Side-chain recognition between a minibinder and a DUF4265 protein

The target was a DUF4265 domain-containing protein from Xanthomonadaceae, and its partner was a 66-residue minibinder.

Target sequence: MSADELMFRLAVEDAWPPVAKECLVCTVVSSGYRIEVPPFFIKEMSVGDLITIQRDSEGDVISWSHLVKSSRSTLWLMAYGDYSVEGVLDGLKRLGCNVEDLKQFRYFSIDVPEDCSLADLDQCLDGLDEENSALAYPSFRH

Starting binder sequence: EEKITRVFIFDFDNERIKISIKGDRLTLKVLEDDDDDGIEYYSDELLEDLIEVFFEVLRFFFKNRR

Backbone model:
Amino acid sequence: MSADELMFRLAVEDAWPPVAKECLVCTVVSSGYRIEVPPFFIKEMSVGDLITIQRDSEGDVISWSHLVKSSRSTLWLMAYGDYSVEGVLDGLKRLGCNVEDLKQFRYFSIDVPEDCSLADLDQCLDGLDEENSALAYPSFRH
Amino acid sequence: EEKITRVFIFDFDNERIKISIKGDRLTLKVLEDDDDDGIEYYSDELLEDLIEVFFEVLRFFFKNRR
Repeated sequence: MSADELMFRLAVEDAWPPVAKECLVCTVVSSGYRIEVPPFFIKEMSVGDLITIQRDSEGDVISWSHLVKSSRSTLWLMAYGDYSVEGVLDGLKRLGCNVEDLKQFRYFSIDVPEDCSLADLDQCLDGLDEENSALAYPSFRH
Repeated sequence: EEKITRVFIFDFDNERIKISIKGDRLTLKVLEDDDDDGIEYYSDELLEDLIEVFFEVLRFFFKNRR
């Protein structure tokens, strides 16, 4: 198993995403790269995806394609103001989800494993207050 | 124990800012030219400014999905 990191150069349009590059942890395999963390700013990508890439002269990823799509989903969650999402995040973790926390930025990227029931997931997410949080599904595979 | 470092590059106000997160630690460096060291610069004001811009951009993104 060969752990590696990929620095993705992001295509910023109309100020989105608010970052120029994002680094993702991957595993190098014979046919490409397997993604090991849920991205914060890359759509249509999930943990477990097997991808091929093209790099620029500085080694940054400038394009990528799926070889194999995993059955895991990626969710993005934003908490407004001082609204606490910790109860919902704890519930997601009990369901087997992996939560990445962007700290003071109150933004979360969530890896949903294949065997997490959609009914259980939806019930947990129903605890969110839509006035004080926002949810997106940049990669839905369930 | 050992945690994965997540790294982001922000383009903010004609500066390039590297944010690194490892476990509970967030570090911030202002990058100059192609120096990979950069100047380590910690300022509550800079971080707060980044967070405000970040929130406005994300709020707009999530609102336009609705």

The target site combined an exposed strand edge at Ala20 to Cys23, the acidic pair Glu22 and Glu100, and a hydrophobic surface that included Trp16, Trp76, Met78, Phe105 and Tyr107. The binder paired its first strand with that edge and laid its helix across the hydrophobic surface. All structures, gains, losses and neutral effects described here were computed rather than measured. Each candidate was made from the running best, initially the starting design, and compared with it.

1. T5V/F61V changed binder Thr5, a loop residue without steady contacts, and helical Phe61, which lay against target Trp16, Lys43 and Trp76. The predicted effect on binding was strongly detrimental. No reliable complex emerged, perhaps because valine could not span the two tryptophans.

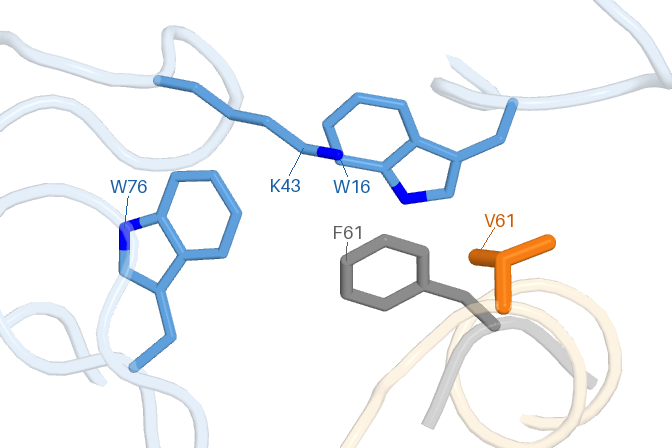
F61V is shown with target Trp16, Lys43 and Trp76, the old side chain gray, the new one orange and the target residues blue. These views use one predicted model apiece and draw its polar contacts as dashes; some don't hold up in repeat predictions, and the text doesn't count them.

2. R6L/G23W/I51Y replaced binder Arg6, which formed salt bridges with target Glu22 and Glu100, Gly23, in a loop without steady contacts, and Ile51, which met target Phe105 from the helix. The computed result was a large loss, with the binder's placement uncertain. Removing the charge that complemented the acidic pair plausibly contributed.

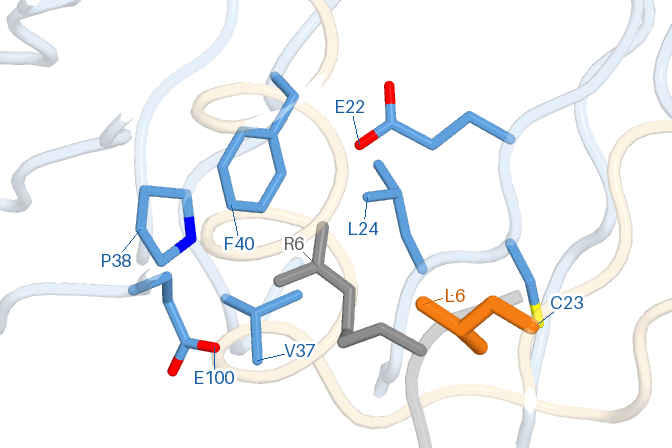
R6L is overlaid on the earlier pose beside target Glu22, Phe40 and Glu100.

3. I51A/L58I/R65A altered binder Ile51, beside target Phe105, binder Leu58, against target Trp16, Met78 and Tyr107, and binder Arg65, hydrogen-bonded to the backbone of target Leu135. Predicted binding decreased. Without a dependable structure, the loss could not be traced to any one contact.

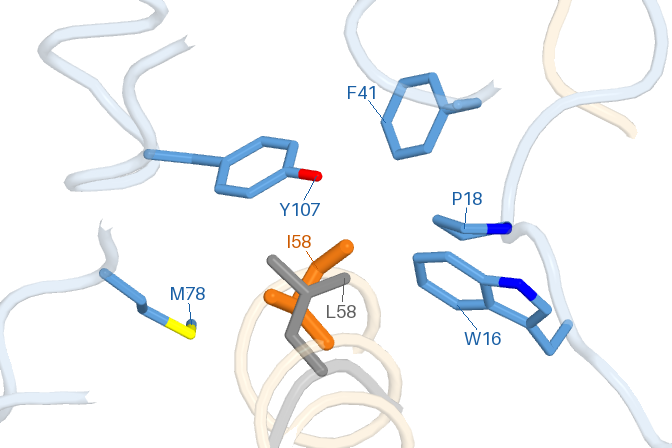
L58I is shown among target Trp16, Met78 and Tyr107.

4. G23V/F62L changed the binder's loop glycine and helical Phe62, whose ring touched target Trp76, Met78, Tyr107 and Ala134 to Ala136. The variant was expected to bind far worse. Its position was unresolved; leucine may have underfilled this broad patch, or valine may have strained the loop.

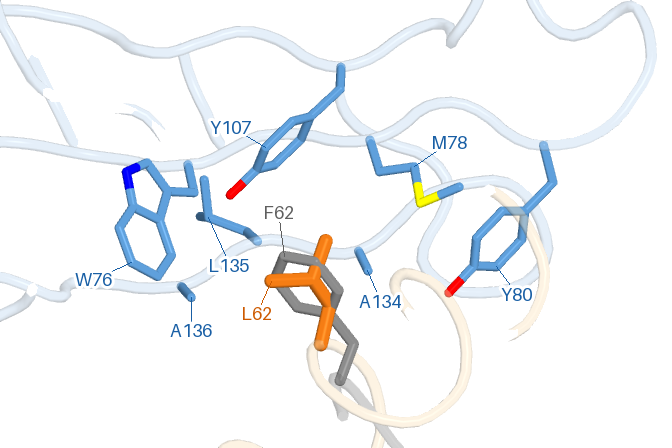
F62L is shown with target Trp76, Met78, Tyr107 and Leu135.

5. T5R/R6L/I51S put arginine at the binder's unengaged position 5, removed the arginine bridging target Glu22 and Glu100, and placed serine opposite target Phe105. Modelled affinity worsened sharply, and no clear binding mode remained. A neighboring positive charge apparently could not offset the other two substitutions.

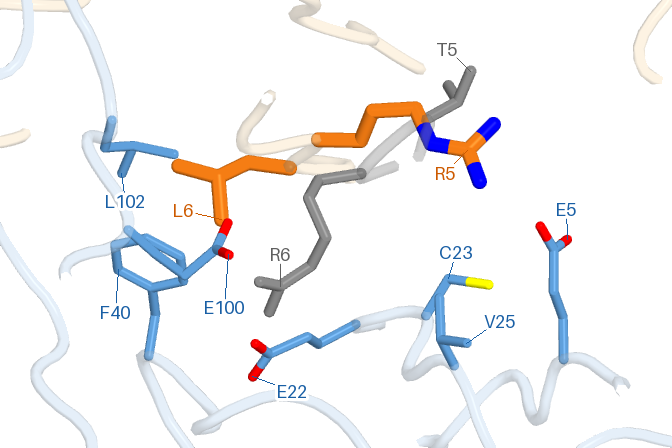
R6L and T5R are overlaid on the earlier pose near target Glu22, Val25 and Glu100.

6. R6F/V7F placed aromatic rings on the binder's first strand, replacing the salt-bridging Arg6 and Val7, whose backbone paired with target Cys23. The computed effect was highly unfavorable. The binder could not be placed securely, possibly owing to lost charge pairing and added bulk along the strand.

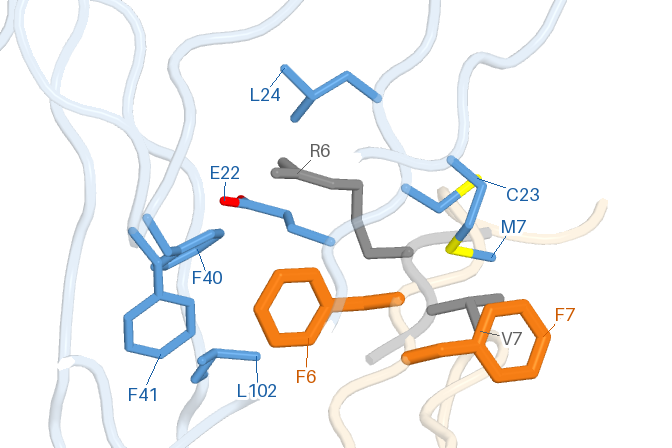
R6F and V7F are shown with target Met7, Glu22, Cys23 and Phe40.

7. V7L/I9L changed two binder residues whose backbones hydrogen-bonded to the target, Val7 to target Cys23 and Ile9 to target Ala20 and Lys21. The prediction was a large loss, with no trustworthy arrangement of the chains. Leucine lacks the beta branching that favors an extended backbone, so strand pairing may have suffered.

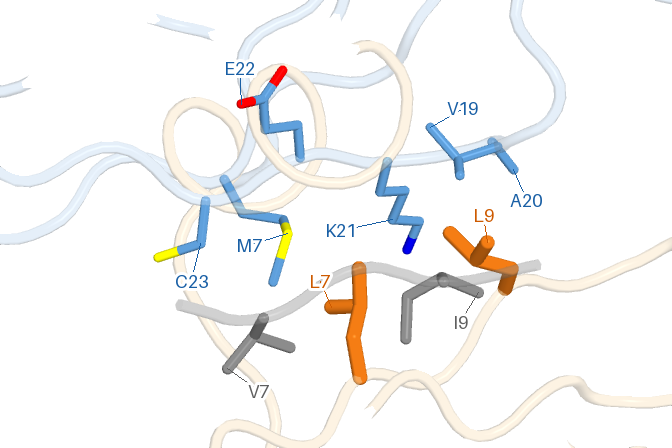
I9L and V7L are overlaid on the earlier pose along target Ala20, Lys21 and Cys23.

8. F10Y/R59E changed binder Phe10, on the first strand against target Val19 and Phe105, and binder Arg59, on the helix against target Tyr80. Predicted binding increased, and both substitutions entered the running best. Binder Tyr10 only grazed target Pro18, while Glu59 kept the contact with target Tyr80. Binder Phe12 now reached target Val12, Pro18 and Val19, and binder Phe54 lost target Tyr107. This repacking or the charge reversal may have helped, but neither substitution was tested alone.

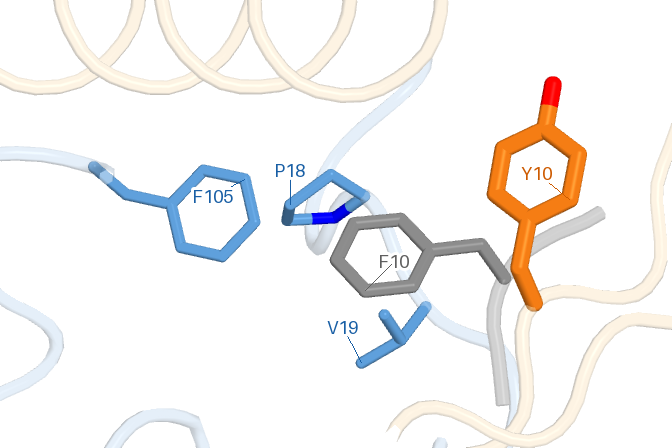
F10Y is shown with target Pro18, Val19 and Phe105.

9. V57E/F62K introduced charges at binder Val57, previously seen against target Ala15, Trp16 and Pro18, and binder Phe62, in the patch around target Trp76. The variant was predicted to bind much more weakly. Glu57 touched only target Trp16, and Lys62 left the patch for target Tyr80. Other contacts shifted, but losing nonpolar packing on a surface ill suited to charges probably mattered more.

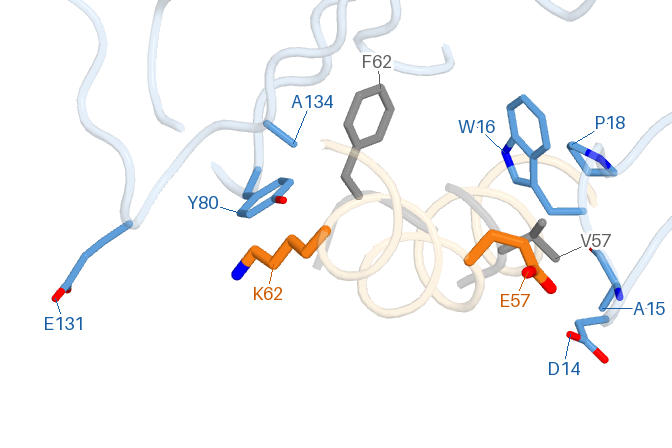
F62K and V57E are shown with target Trp16, Pro18 and Tyr80.

10. V7A/F8Q/I21S changed the binder's strand-pairing Val7, its Phe8, nestled among target Val19, Glu22, Phe40, Phe41 and Leu102, and its second-strand Ile21, against target Leu102 and Phe105. Computed affinity fell steeply, leaving the geometry uncertain. Smaller or polar side chains presumably covered this largely hydrophobic region poorly.

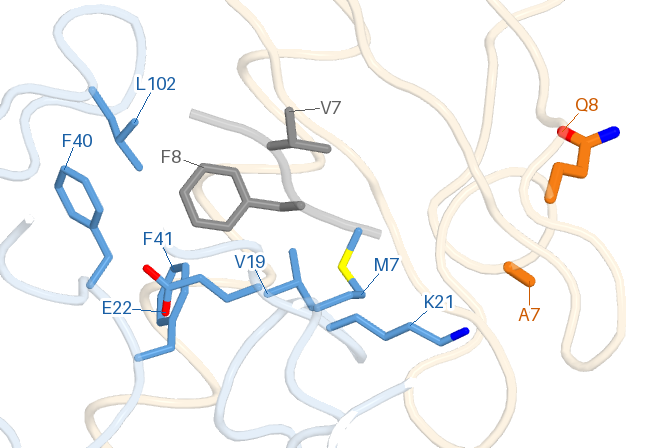
F8Q and V7A are overlaid on the earlier pose near target Phe40, Phe41 and Leu102.

11. I21R/L58W enlarged binder Ile21, next to target Leu102 and Phe105, and binder Leu58, between target Trp16, Met78 and Tyr107. The modelled effect was severely detrimental. No convincing complex formed, and either a buried charge or a crowded indole ring could have been responsible.

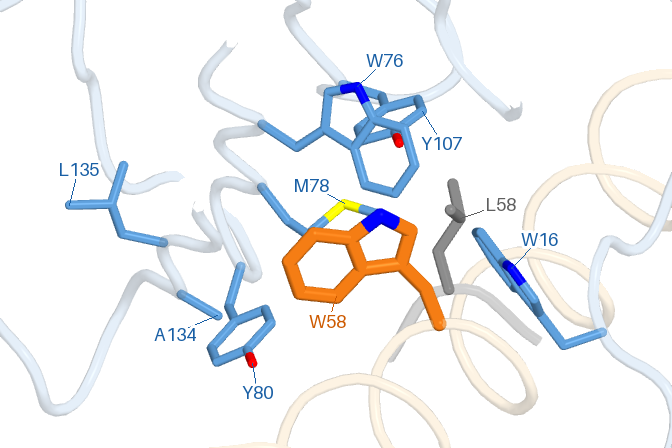
L58W is shown with target Trp16, Trp76, Met78 and Tyr107.

12. I21V/L58I made conservative changes at the same binder positions, facing target Leu102 and Phe105 and the hollow beside target Met78. The predicted result was parity, and the running best was retained. Val21 touched only target Leu102, Ile58 kept leucine's partners, and binder Phe12 lost its contacts. Both positions appeared to tolerate compact aliphatic side chains.

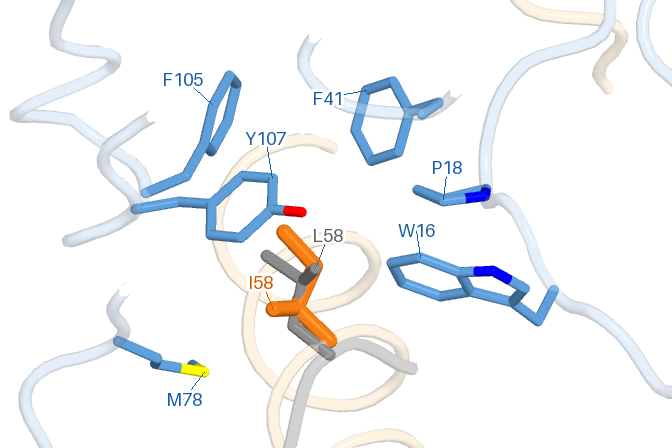
L58I is shown with target Trp16, Phe41, Met78 and Tyr107.

13. R6N/F54V/F61Y replaced the binder's salt-bridging Arg6, its Phe54, against target Pro18, Val19 and Phe105, and its Phe61, against target Trp16 and Trp76. Predicted binding decreased greatly, and the new contacts could not be established. Asparagine lacks arginine's charge and reach, one likely cost alongside the smaller side chain at position 54.

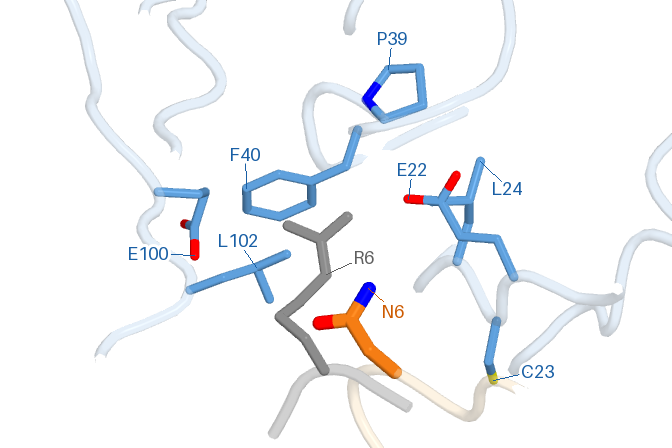
R6N is shown with target Glu22, Phe40 and Glu100.

14. K3R/I51L/L58W changed binder Lys3, which brushed target Asp101, binder Ile51, on target Phe105, and binder Leu58, beside target Met78. The variant was expected to bind far worse, and its orientation was undetermined. A second loss involving tryptophan at position 58 suggested limited room there.

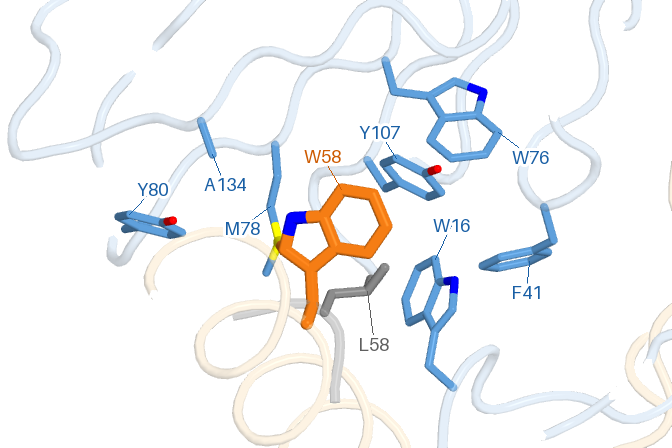
L58W is shown among target Trp16, Phe41, Met78 and Tyr107.

15. R6P/I51V/F61S replaced the binder side chains facing, respectively, the target's acidic pair, its Phe105, and its Trp16 and Trp76. Modelled affinity worsened greatly, with no settled interface. Proline probably disturbed the strand besides removing the charge, while serine offered the tryptophans little surface.

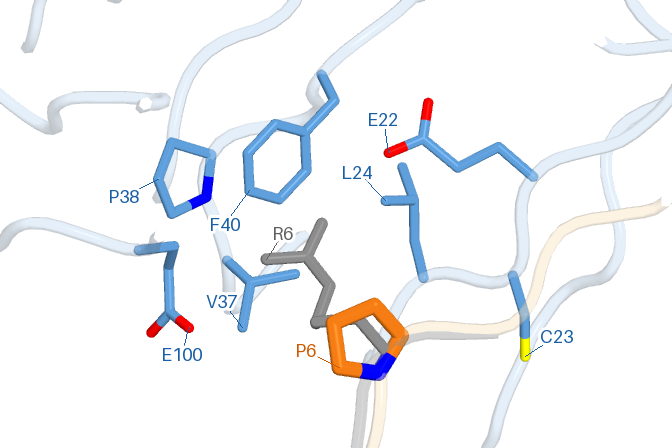
R6P is shown with target Glu22, Pro38 and Glu100.

16. L26D/R65Q changed binder Leu26, on the third strand against target Gln104 and Phe105, and binder Arg65, now resting on target Ala136. The predicted effect was strongly adverse. The complex was too uncertain to interpret, although a carboxylate beside the target's phenyl ring was a plausible liability.

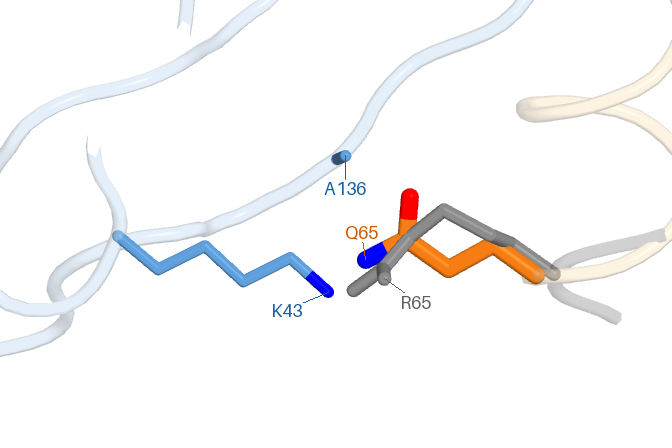
R65Q is shown with target Lys43 and Ala136.

17. V7T/F55L changed binder Val7, backbone-paired with target Cys23, and binder Phe55, on the helix against target Met78 and Arg106. The computed result was a gain, and both substitutions were carried forward. Thr7 kept the backbone bond and also pressed against target Cys23, while Leu55 met target Phe105 and Arg106. Binder Leu50 also reached target Phe105, although binder Phe12 disengaged. Threonine's beta branching likely preserved the strand, and closer enclosure of target Phe105 may have helped.

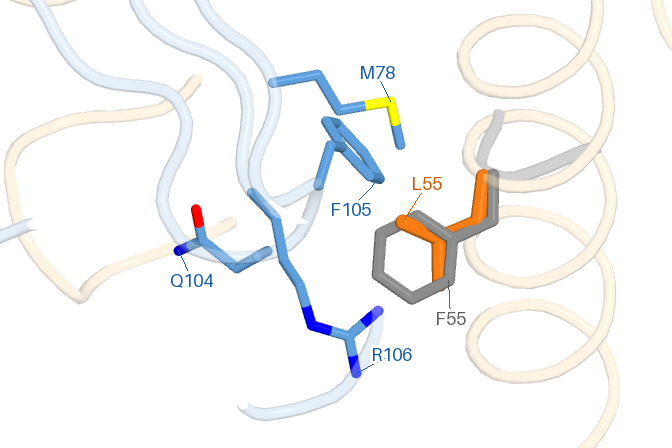
F55L is shown with target Met78, Phe105 and Arg106.

18. I21V/L58I/K63R repeated the conservative pair facing target Leu102 and Met78 and changed binder Lys63, on the helix against target Tyr80. Predicted binding increased, and all three joined the running best. Val21 touched only target Leu102, Ile58 and Arg63 kept their predecessors' partners, binder Phe62 gained target Leu77, and binder Val57 lost target Trp16. Arginine's flat guanidinium may have suited the tyrosine ring, but the background had changed since candidate 12, so K63R could not take sole credit.

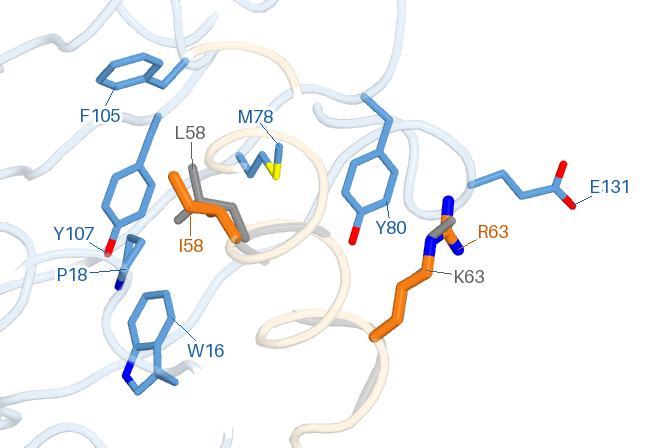
L58I and K63R are shown with target Trp16, Met78, Tyr80 and Tyr107.

19. D49K/I51A/F61Y changed three residues of the binder's helix: Asp49, without steady contacts, Ile51, on target Phe105, and Phe61, on target Trp16 and Trp76. The variant was predicted to bind far worse. Lys49 remained unengaged and Ala51 still touched target Phe105, while Tyr61 kept target Trp16 but exchanged target Trp76 for a hydrogen bond to target Lys43. Binder Glu59 lost target Met78, and binder Phe62 lost target Leu77. The new bond apparently did not repay the thinner packing.

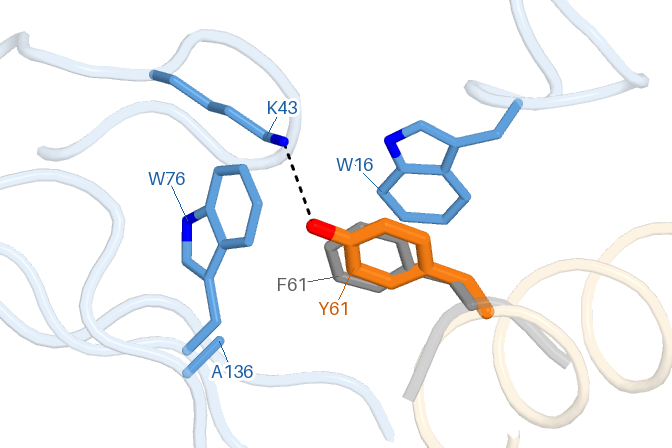
F61Y is shown with target Trp16, Lys43 and Trp76.

The best design overall was candidate 18, carrying V7T/F10Y/I21V/F55L/L58I/R59E/K63R. It was predicted to bind far better than the start, with a confidently modelled interface.

Final binder sequence: EEKITRTFIYDFDNERIKISVKGDRLTLKVLEDDDDDGIEYYSDELLEDLIEVFLEVIEFFFRNRR

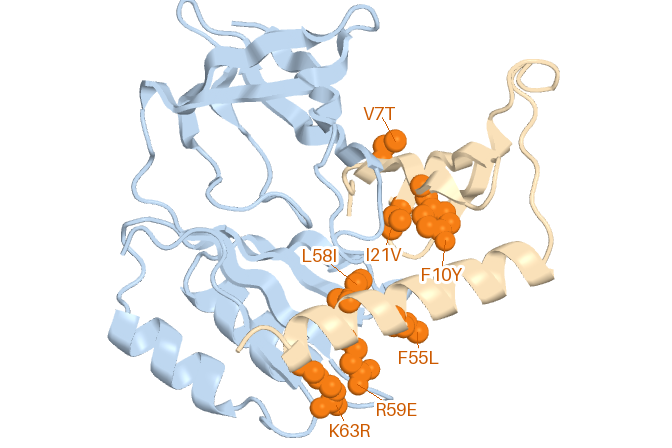
The final complex is shown with the target pale blue, the binder pale orange and the side chains that differ from the start as orange spheres.

Because substitutions always came in groups, the preferences at individual positions remained inferences. Along the target's strand edge, the predictions favored a binder with beta-branched residues at positions 7 and 9, Arg6 bridging target Glu22 and Glu100, and Phe8 against target Phe40, Phe41 and Leu102. Around target Leu102 and Phe105, they favored a nonpolar collar of binder Val21 or Ile21, Leu26, Leu50, Ile51, Phe54 and Leu55.

Farther along the binder's helix, the predictions favored leucine or isoleucine at 58 and phenylalanine at 61 and 62, covering target Trp16, Trp76, Met78 and Tyr107. Charge was accommodated at the rim, where binder Glu59 and Arg63 met target Tyr80. The predictions disfavored candidates that removed binder Arg6, gave up beta branching in the paired strand, put tryptophan at 58, replaced binder Ile51, Phe61 or Phe62, or brought polar groups into the hydrophobic center of the interface.